Shaping a minibinder against ribosomal protein bS20

The target is bS20, a bacterial protein of the small ribosomal subunit. Its site is a largely helical surface that includes the N-terminal stretch and is rich in arginine and lysine. The binder is a helical protein of 86 residues. All structures here are predictions, and every effect on binding is computed from them, not measured.

Target sequence: MANIKSAIKRARQNTKRNALKSSQRATTRTAVKAVLNAVEENNKDSAKEALAKAEKTLDSMAGKKVITKNKASRTKSRLSKKVKALT

Starting binder: SEDERIVRKVLEQFAILVKKMNDENAEAAVRKIKRIFRKLSNKRKESVLLKLIALQEILLKGDDPDEFDRHSILLEALIEVYEASQ

The predicted pose of the binder on its target:
Amino acid sequence: MANIKSAIKRARQNTKRNALKSSQRATTRTAVKAVLNAVEENNKDSAKEALAKAEKTLDSMAGKKVITKNKASRTKSRLSKKVKALT
Amino acid sequence: SEDERIVRKVLEQFAILVKKMNDENAEAAVRKIKRIFRKLSNKRKESVLLKLIALQEILLKGDDPDEFDRHSILLEALIEVYEASQ
Repeated sequence: MANIKSAIKRARQNTKRNALKSSQRATTRTAVKAVLNAVEENNKDSAKEALAKAEKTLDSMAGKKVITKNKASRTKSRLSKKVKALT
Repeated sequence: SEDERIVRKVLEQFAILVKKMNDENAEAAVRKIKRIFRKLSNKRKESVLLKLIALQEILLKGDDPDEFDRHSILLEALIEVYEASQ
């Protein structure tokens, strides 16, 4: 029979061990969303600035193995295409 | 029984929310699952938590870290409700 207090302790340890990577993944998603929002607003200067920040974040996270290099590369390519399509 | 129906509802809604939760709806998802979970007796709350913690450990070893994150957010919310009632 599992003890609820020890099970809760384990759950919190599991969450804590993964917390840095979870926070880093959330930061990555936020940076990507900022590019998409600027593109939706048709604001080229804001989109270029957001893209530069997102590319730095994606590269850093790939280096830390929070995401794969392939995911970072595909995401950067997709975002760059969207920003370049703004006239 | 009423307790068994509520346990089933909590587990079903928890699973649905894990799949649907995102940054925009996270607060609403947490509020919803807490509301249903509070209706459970203490014994039923413990049983549900033990099941959800076992599932968290499975997700930790799996290939979907975003599912682990969403599960863990909802799980911590329910743990807090349980501890507040102690």

1. The first mutant has proline in place of the binder's Ala26 and glutamate in place of its Leu55, neither of which holds a steady contact with the target. Predicted binding is essentially unchanged. The new residues also stay off the interface, and the starting binder remains the best design so far.

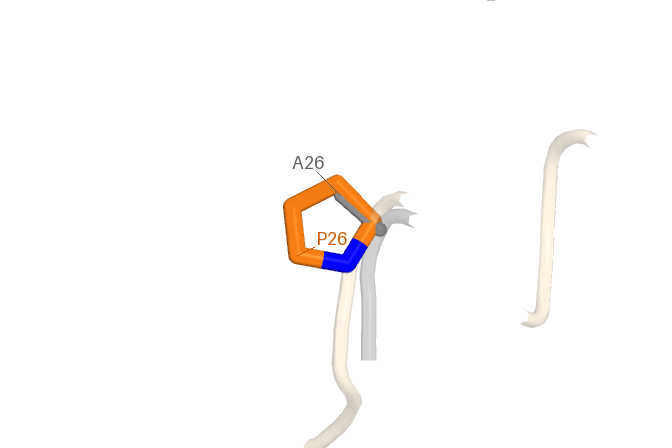
Proline in place of Ala26, with the old binder overlaid on the new pose and no target residue near enough to draw; close-ups show old side chains gray, new ones orange and target residues blue. Only one of the repeated predictions is pictured each time, with dashes for its possible hydrogen bonds; the discussion ignores those that don't recur across predictions.

2. Tyrosine goes in place of binder Leu50, which rests against the target's Ala2 and Ile4. The swap makes little difference to predicted binding and is dropped. Tyrosine hydrogen-bonds to the backbone of both residues and lies along Asn3, Ile4 and Ala7, but these extra contacts bring no net gain.

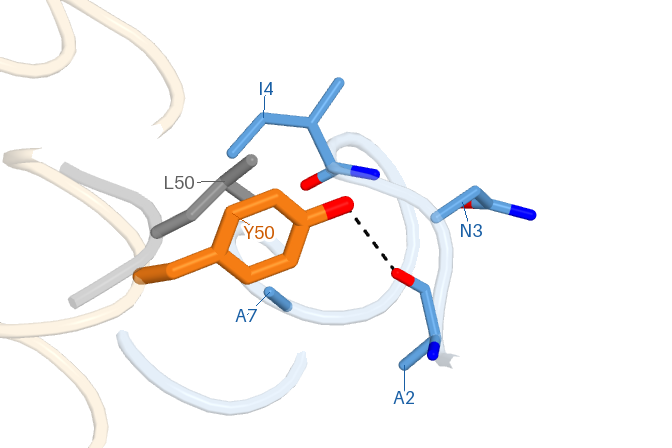
Tyrosine in place of Leu50, beside target Ala2, Asn3, Ile4 and Ala7.

3. Binder Asp69 hydrogen-bonds to the target's Ser22 and forms a salt bridge with Arg25. With glutamine in its place, predicted binding holds level, and aspartate stays. Glutamine makes no steady contact, while binder Phe68 picks up target Thr15. The salt bridge seems dispensable at this stage.

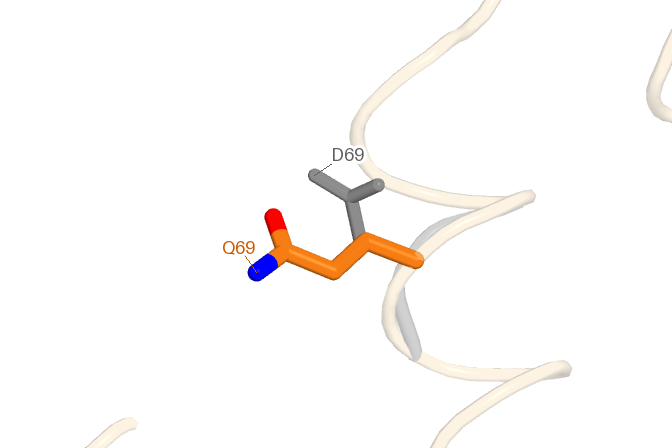
Glutamine in place of Asp69, old binder overlaid on the new pose, with no target residue in range.

4. Next comes glutamine in place of Arg44, a third-helix binder residue with no lasting target contact. The modelled complex is about as stable as before, so the swap is set aside. Glutamine does not engage the target either, though binder Gln56 now leans on target Asn14.

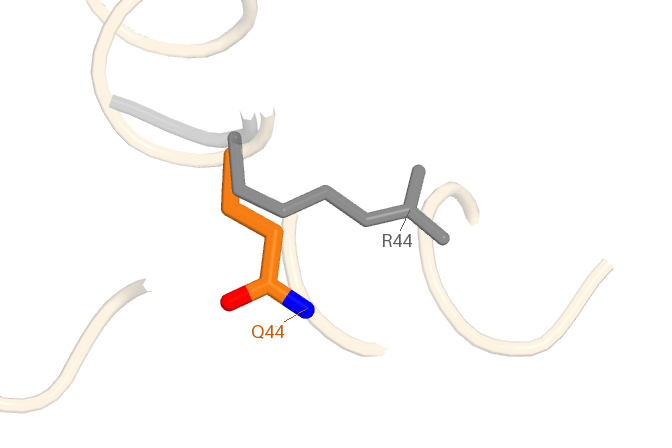
Glutamine in place of Arg44, old binder overlaid on the new pose, with no target residue nearby.

5. This mutant has alanine in place of Val10, in the binder's first helix and off the interface. Predicted binding scarcely moves, and valine is retained. Alanine is equally uninvolved, and new contacts from binder Gln56 to target Asn14 and from Phe68 to Thr15 bring no evident benefit.

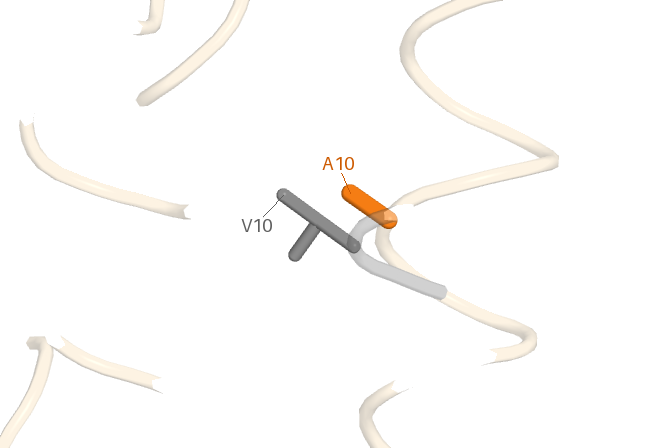
Alanine in place of Val10, old binder overlaid on the new pose, with no target residue close enough to show.

6. Aspartate is tried in place of binder Glu57, the salt-bridge partner of target Arg10. The swap is neutral for predicted binding and is not kept. The shorter acid still reaches Arg10 and adds a hydrogen bond to Asn14, so either length appears to serve.

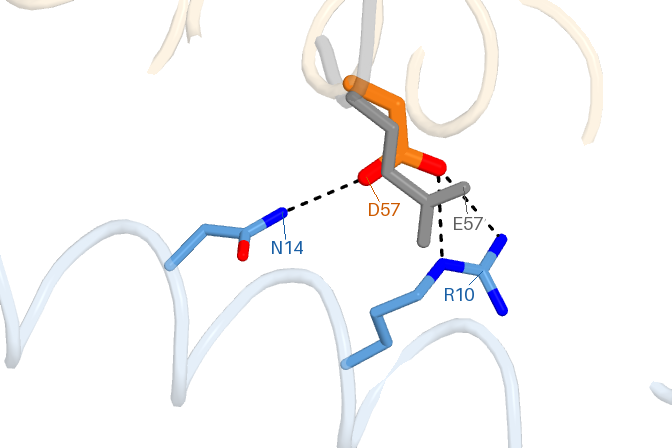
Aspartate in place of Glu57, with target Arg10 and Asn14.

7. Tyrosine goes in place of binder Phe68, whose ring lies against the target's Asn14 and Asn18. Predicted binding is stronger, and this becomes the best design so far. The ring keeps its contacts and adds hydrogen bonds to both asparagines, including the backbone of Asn14. A hydroxyl plausibly suits these polar neighbours. There is some exchange, however: binder Gln56 leaves Ala11 and now rests on Asn14 without hydrogen-bonding to it.

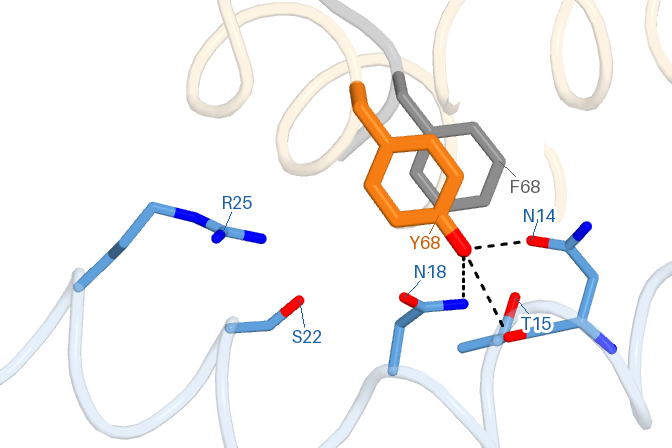
Tyrosine in place of Phe68, among target Asn14, Thr15, Asn18, Ser22 and Arg25.

8. Binder Ile79 makes a hydrophobic contact with target Ile8. Valine in its place leaves predicted binding much the same, and isoleucine stays. Valine still meets Ile8, which suggests the extra carbon matters little.

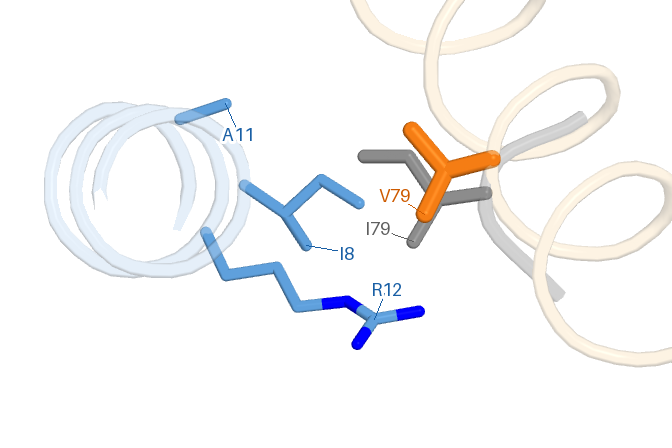
Valine in place of Ile79, near target Ile8, Ala11 and Arg12.

9. Serine is put in place of Pro65, which sits early in the binder's fourth helix against target Arg25. This is predicted to destabilize the complex and is discarded. Serine still touches Arg25, but a salt bridge from binder Asp23 to target Arg29 disappears, as do Gln56's contact and a Tyr68 hydrogen bond with Asn14. Perhaps the small polar side chain gives too little support to hold the binder's position.

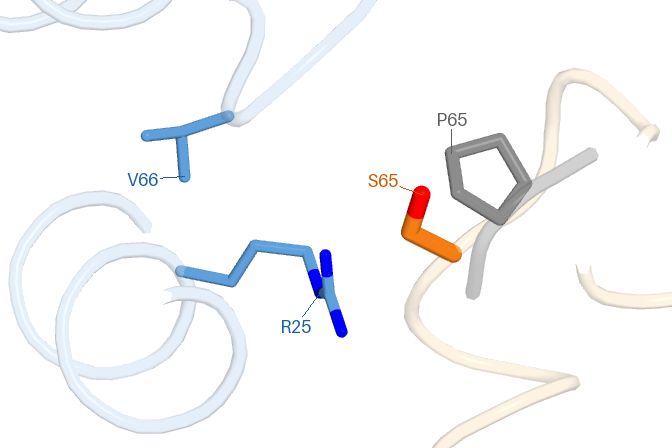
Serine in place of Pro65, with target Arg25 and Val66.

10. This mutant puts tryptophan in place of both binder Leu50, which touches target Ala2 and Ile4, and Glu76, which pairs with Arg12. Predicted binding is weaker, and neither swap survives. Trp50 extends to Ala7, while Trp76 covers Ala11, Arg12 and Thr15 and hydrogen-bonds to Thr15. The salt bridge is gone, though, and Gln56 and Tyr68 loosen their hold on target Asn14. Added bulk or lost charge could be responsible, and the two swaps cannot be separated.

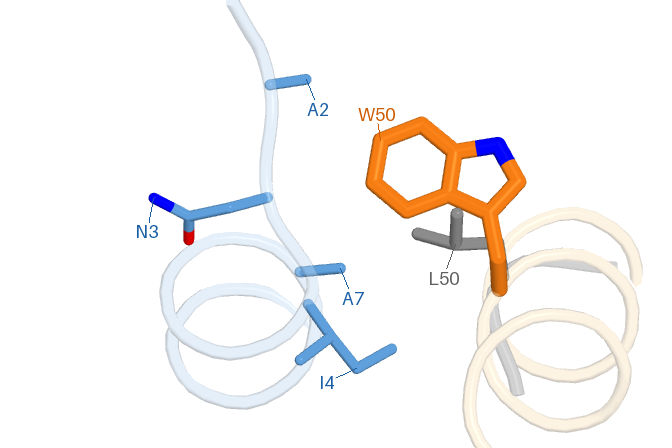
Tryptophan in place of Leu50, beside target Ala2, Asn3, Ile4 and Ala7.

11. Binder Ser72 only grazes target Thr15. With leucine in its place, predicted binding is much weaker, so serine stays. Leucine does settle against Thr15, and binder Leu60 reaches Asn14, but Tyr68 loses both packing and a hydrogen bond there, and Gln56 shifts toward Ala11. The larger side chain probably wedges into a close fit and disturbs its neighbours.

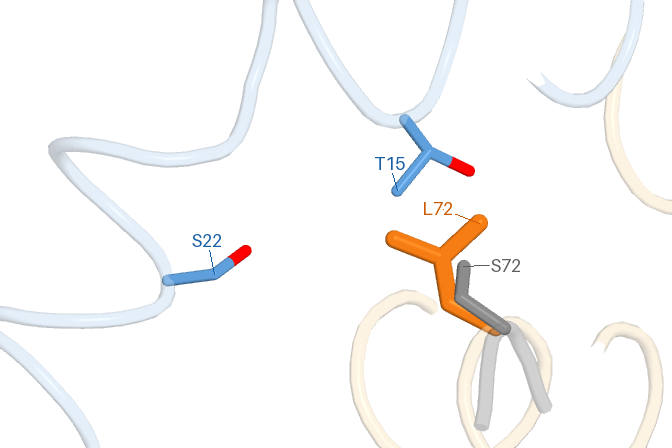
Leucine in place of Ser72, with target Thr15 and Ser22.

12. Phenylalanine goes in place of binder Gln56, which lies against target Asn14 and hydrogen-bonds to Thr15. The swap is predicted to destabilize the complex and is dropped. The ring contacts Ala11 and Asn14 but cannot supply the hydrogen bond, and binder Leu50 slips off Ala2. This polar patch seems better served by an amide.

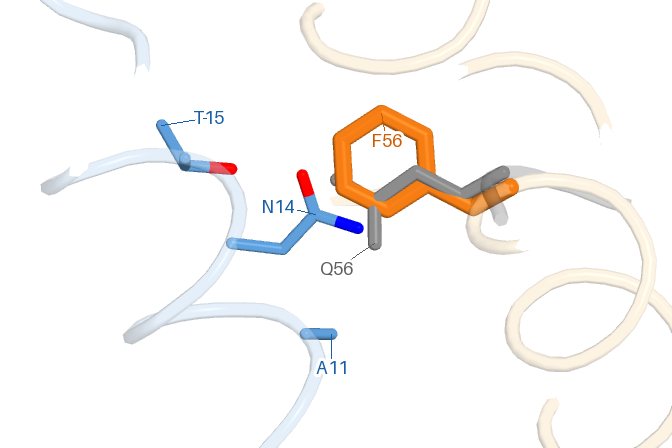
Phenylalanine in place of Gln56, facing target Ala11, Asn14 and Thr15.

13. In the best design so far, binder Asp66 forms salt bridges with target Arg29 and Lys71. Arginine in its place makes predicted binding far weaker, and the mutant is abandoned. Arginine finds no steady partner, the Asp23 bridge to Arg29 breaks, and Tyr68 loses part of its grip on Asn14. Repulsion is the likely cause, since a positive charge now sits where the target presents its own.

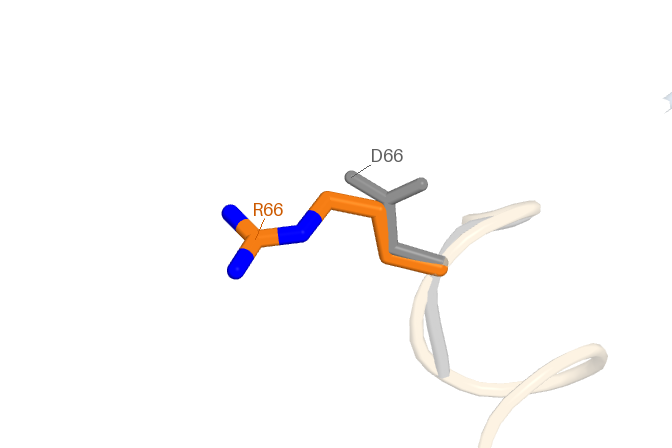
Arginine in place of Asp66, old binder overlaid on the new pose, with no target residue within drawing range.

14. Here the binder has proline in place of Ala54, which has no steady target contact, and glutamine in place of Glu83, which forms a salt bridge with target Arg12. Together they are predicted to stabilize the complex, and both carry forward. Pro54 stays off the target, and Gln83 hydrogen-bonds to Arg12. Elsewhere, binder Asp23 nestles against Arg29, Gln56 regains the Ala11 backbone, and Glu57 trades Arg10 for a hydrogen bond to Asn14. Proline may adjust the third helix, but neither swap can be credited alone.

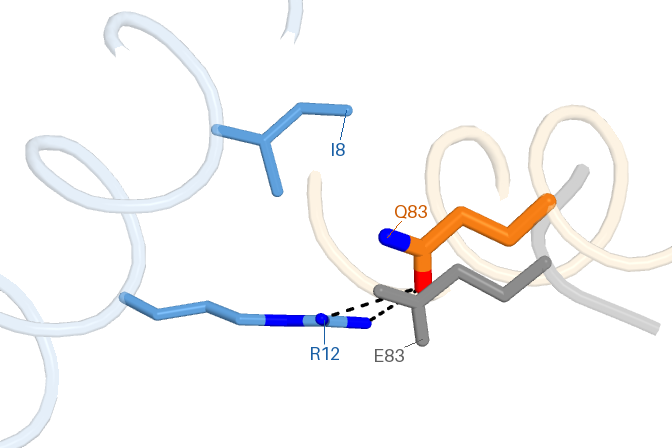
Glutamine in place of Glu83, with target Ile8 and Arg12.

15. Phenylalanine returns in place of binder Tyr68, which both touches and hydrogen-bonds to target Asn14 and Asn18. Predicted binding is about equal, and tyrosine is retained. The ring stays put without its hydrogen bonds, while binder Gln56 gains one to Asn14 and Glu57 settles against the same residue. These neighbours may compensate, so the hydroxyl's earlier benefit appears to depend on context.

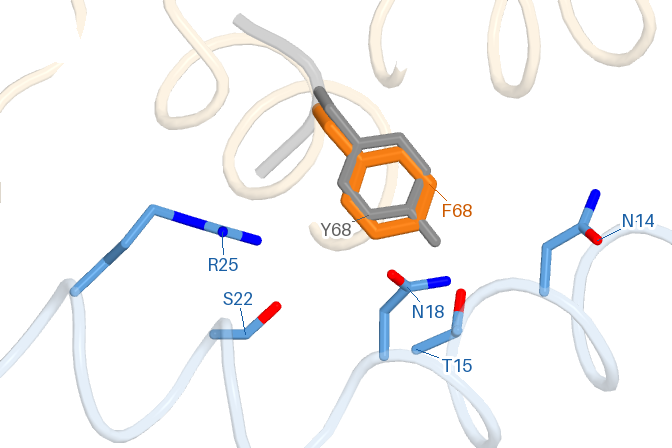
Phenylalanine in place of Tyr68, among target Asn14, Thr15, Asn18, Ser22 and Arg25.

16. Glutamate goes in place of Asp23, which reaches from the binder's second helix to lie against target Arg29 and pair with its charge. Predicted binding comes out weaker, so aspartate stays. Glutamate preserves the salt bridge but loses the close packing. The shorter, less flexible acid probably fits this spacing better.

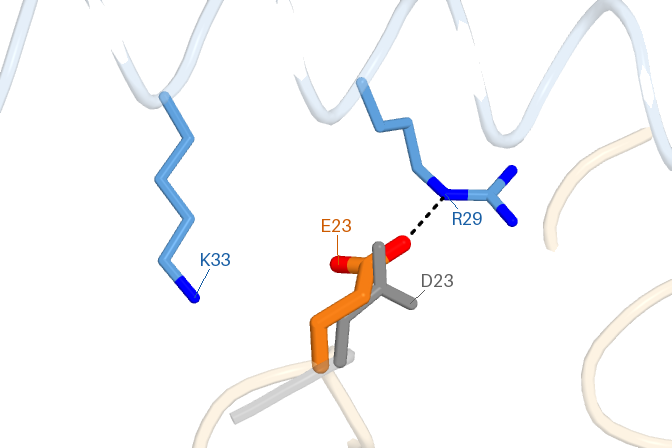
Glutamate in place of Asp23, with target Arg29 and Lys33.

17. Lysine is tried in place of binder Pro65, now touching target Arg25 and Ile67. The swap is predicted to stabilize the complex, giving a new best design so far. Lysine keeps only the Arg25 contact, and binder Asp63, in the preceding loop, gains a hydrogen bond to target Thr68. Charge does not readily explain a gain beside an arginine. Lysine's long carbon chain may offer support that serine could not, while allowing the loop to adjust.

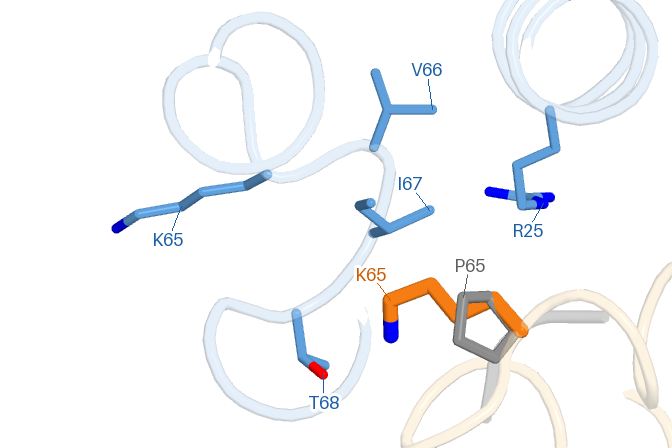
Lysine in place of binder Pro65, near the target's Arg25, Lys65, Val66, Ile67 and Thr68.

18. Serine goes in place of binder Glu57, which hydrogen-bonds to target Asn14. There is no appreciable change in predicted binding, and glutamate stays. Serine only brushes Asn14, so that hydrogen bond seems to contribute little.

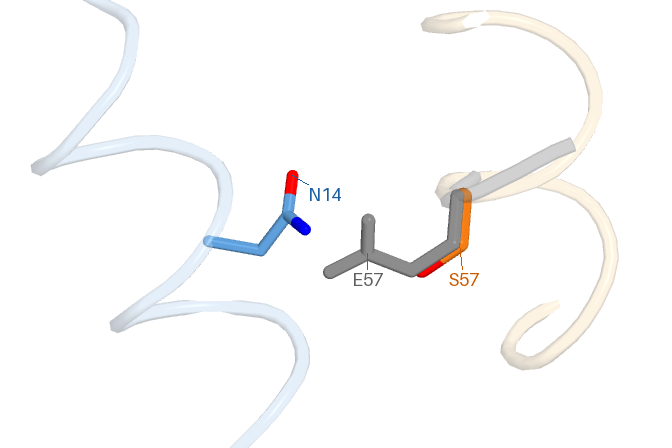
Serine in place of Glu57, beside target Asn14.

The best design overall is the mutant from step 17, with proline in place of Ala54, lysine in place of Pro65, tyrosine in place of Phe68 and glutamine in place of Glu83. Its predicted binding is much stronger than the starting binder's, and its interface is modelled with confidence.

Final binder: SEDERIVRKVLEQFAILVKKMNDENAEAAVRKIKRIFRKLSNKRKESVLLKLIPLQEILLKGDDKDEYDRHSILLEALIEVYQASQ

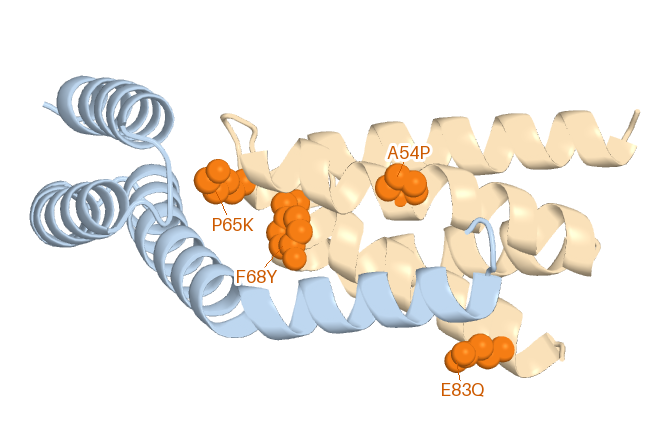
The final complex, with the target pale blue, the binder pale orange and side chains that differ from the start as orange spheres.

For this target, the predictions favor a binder that matches each patch in turn. The target's Ile4, Ala7, Ile8 and Ala11 are covered by binder Leu49, Leu50, Ile53, Ile79 and Tyr82, a hydrophobic face where no tested swap adds anything. Around target Asn14, Thr15 and Asn18, they favor glutamine at binder position 56, an aromatic ring at 68, with tyrosine helpful in one setting, and a small residue at 72. Position 57 is tolerant.

The target's basic patch of Arg25, Arg29, Lys71 and Arg74 is met by binder aspartates 23, 63, 64, 66 and 69. Of those tested, Asp66 and the short Asp23 matter most, while lysine does best at binder position 65. Target Arg12 is served by binder Glu76 and Gln83, the latter favored only in company with Pro54.

The predictions argue against arginine at 66, leucine at 72, phenylalanine at 56, serine at 65, glutamate at 23 and paired tryptophans at 50 and 76. Extra contacts from a bulkier side chain are a poor bargain when they unsettle the polar contacts around it.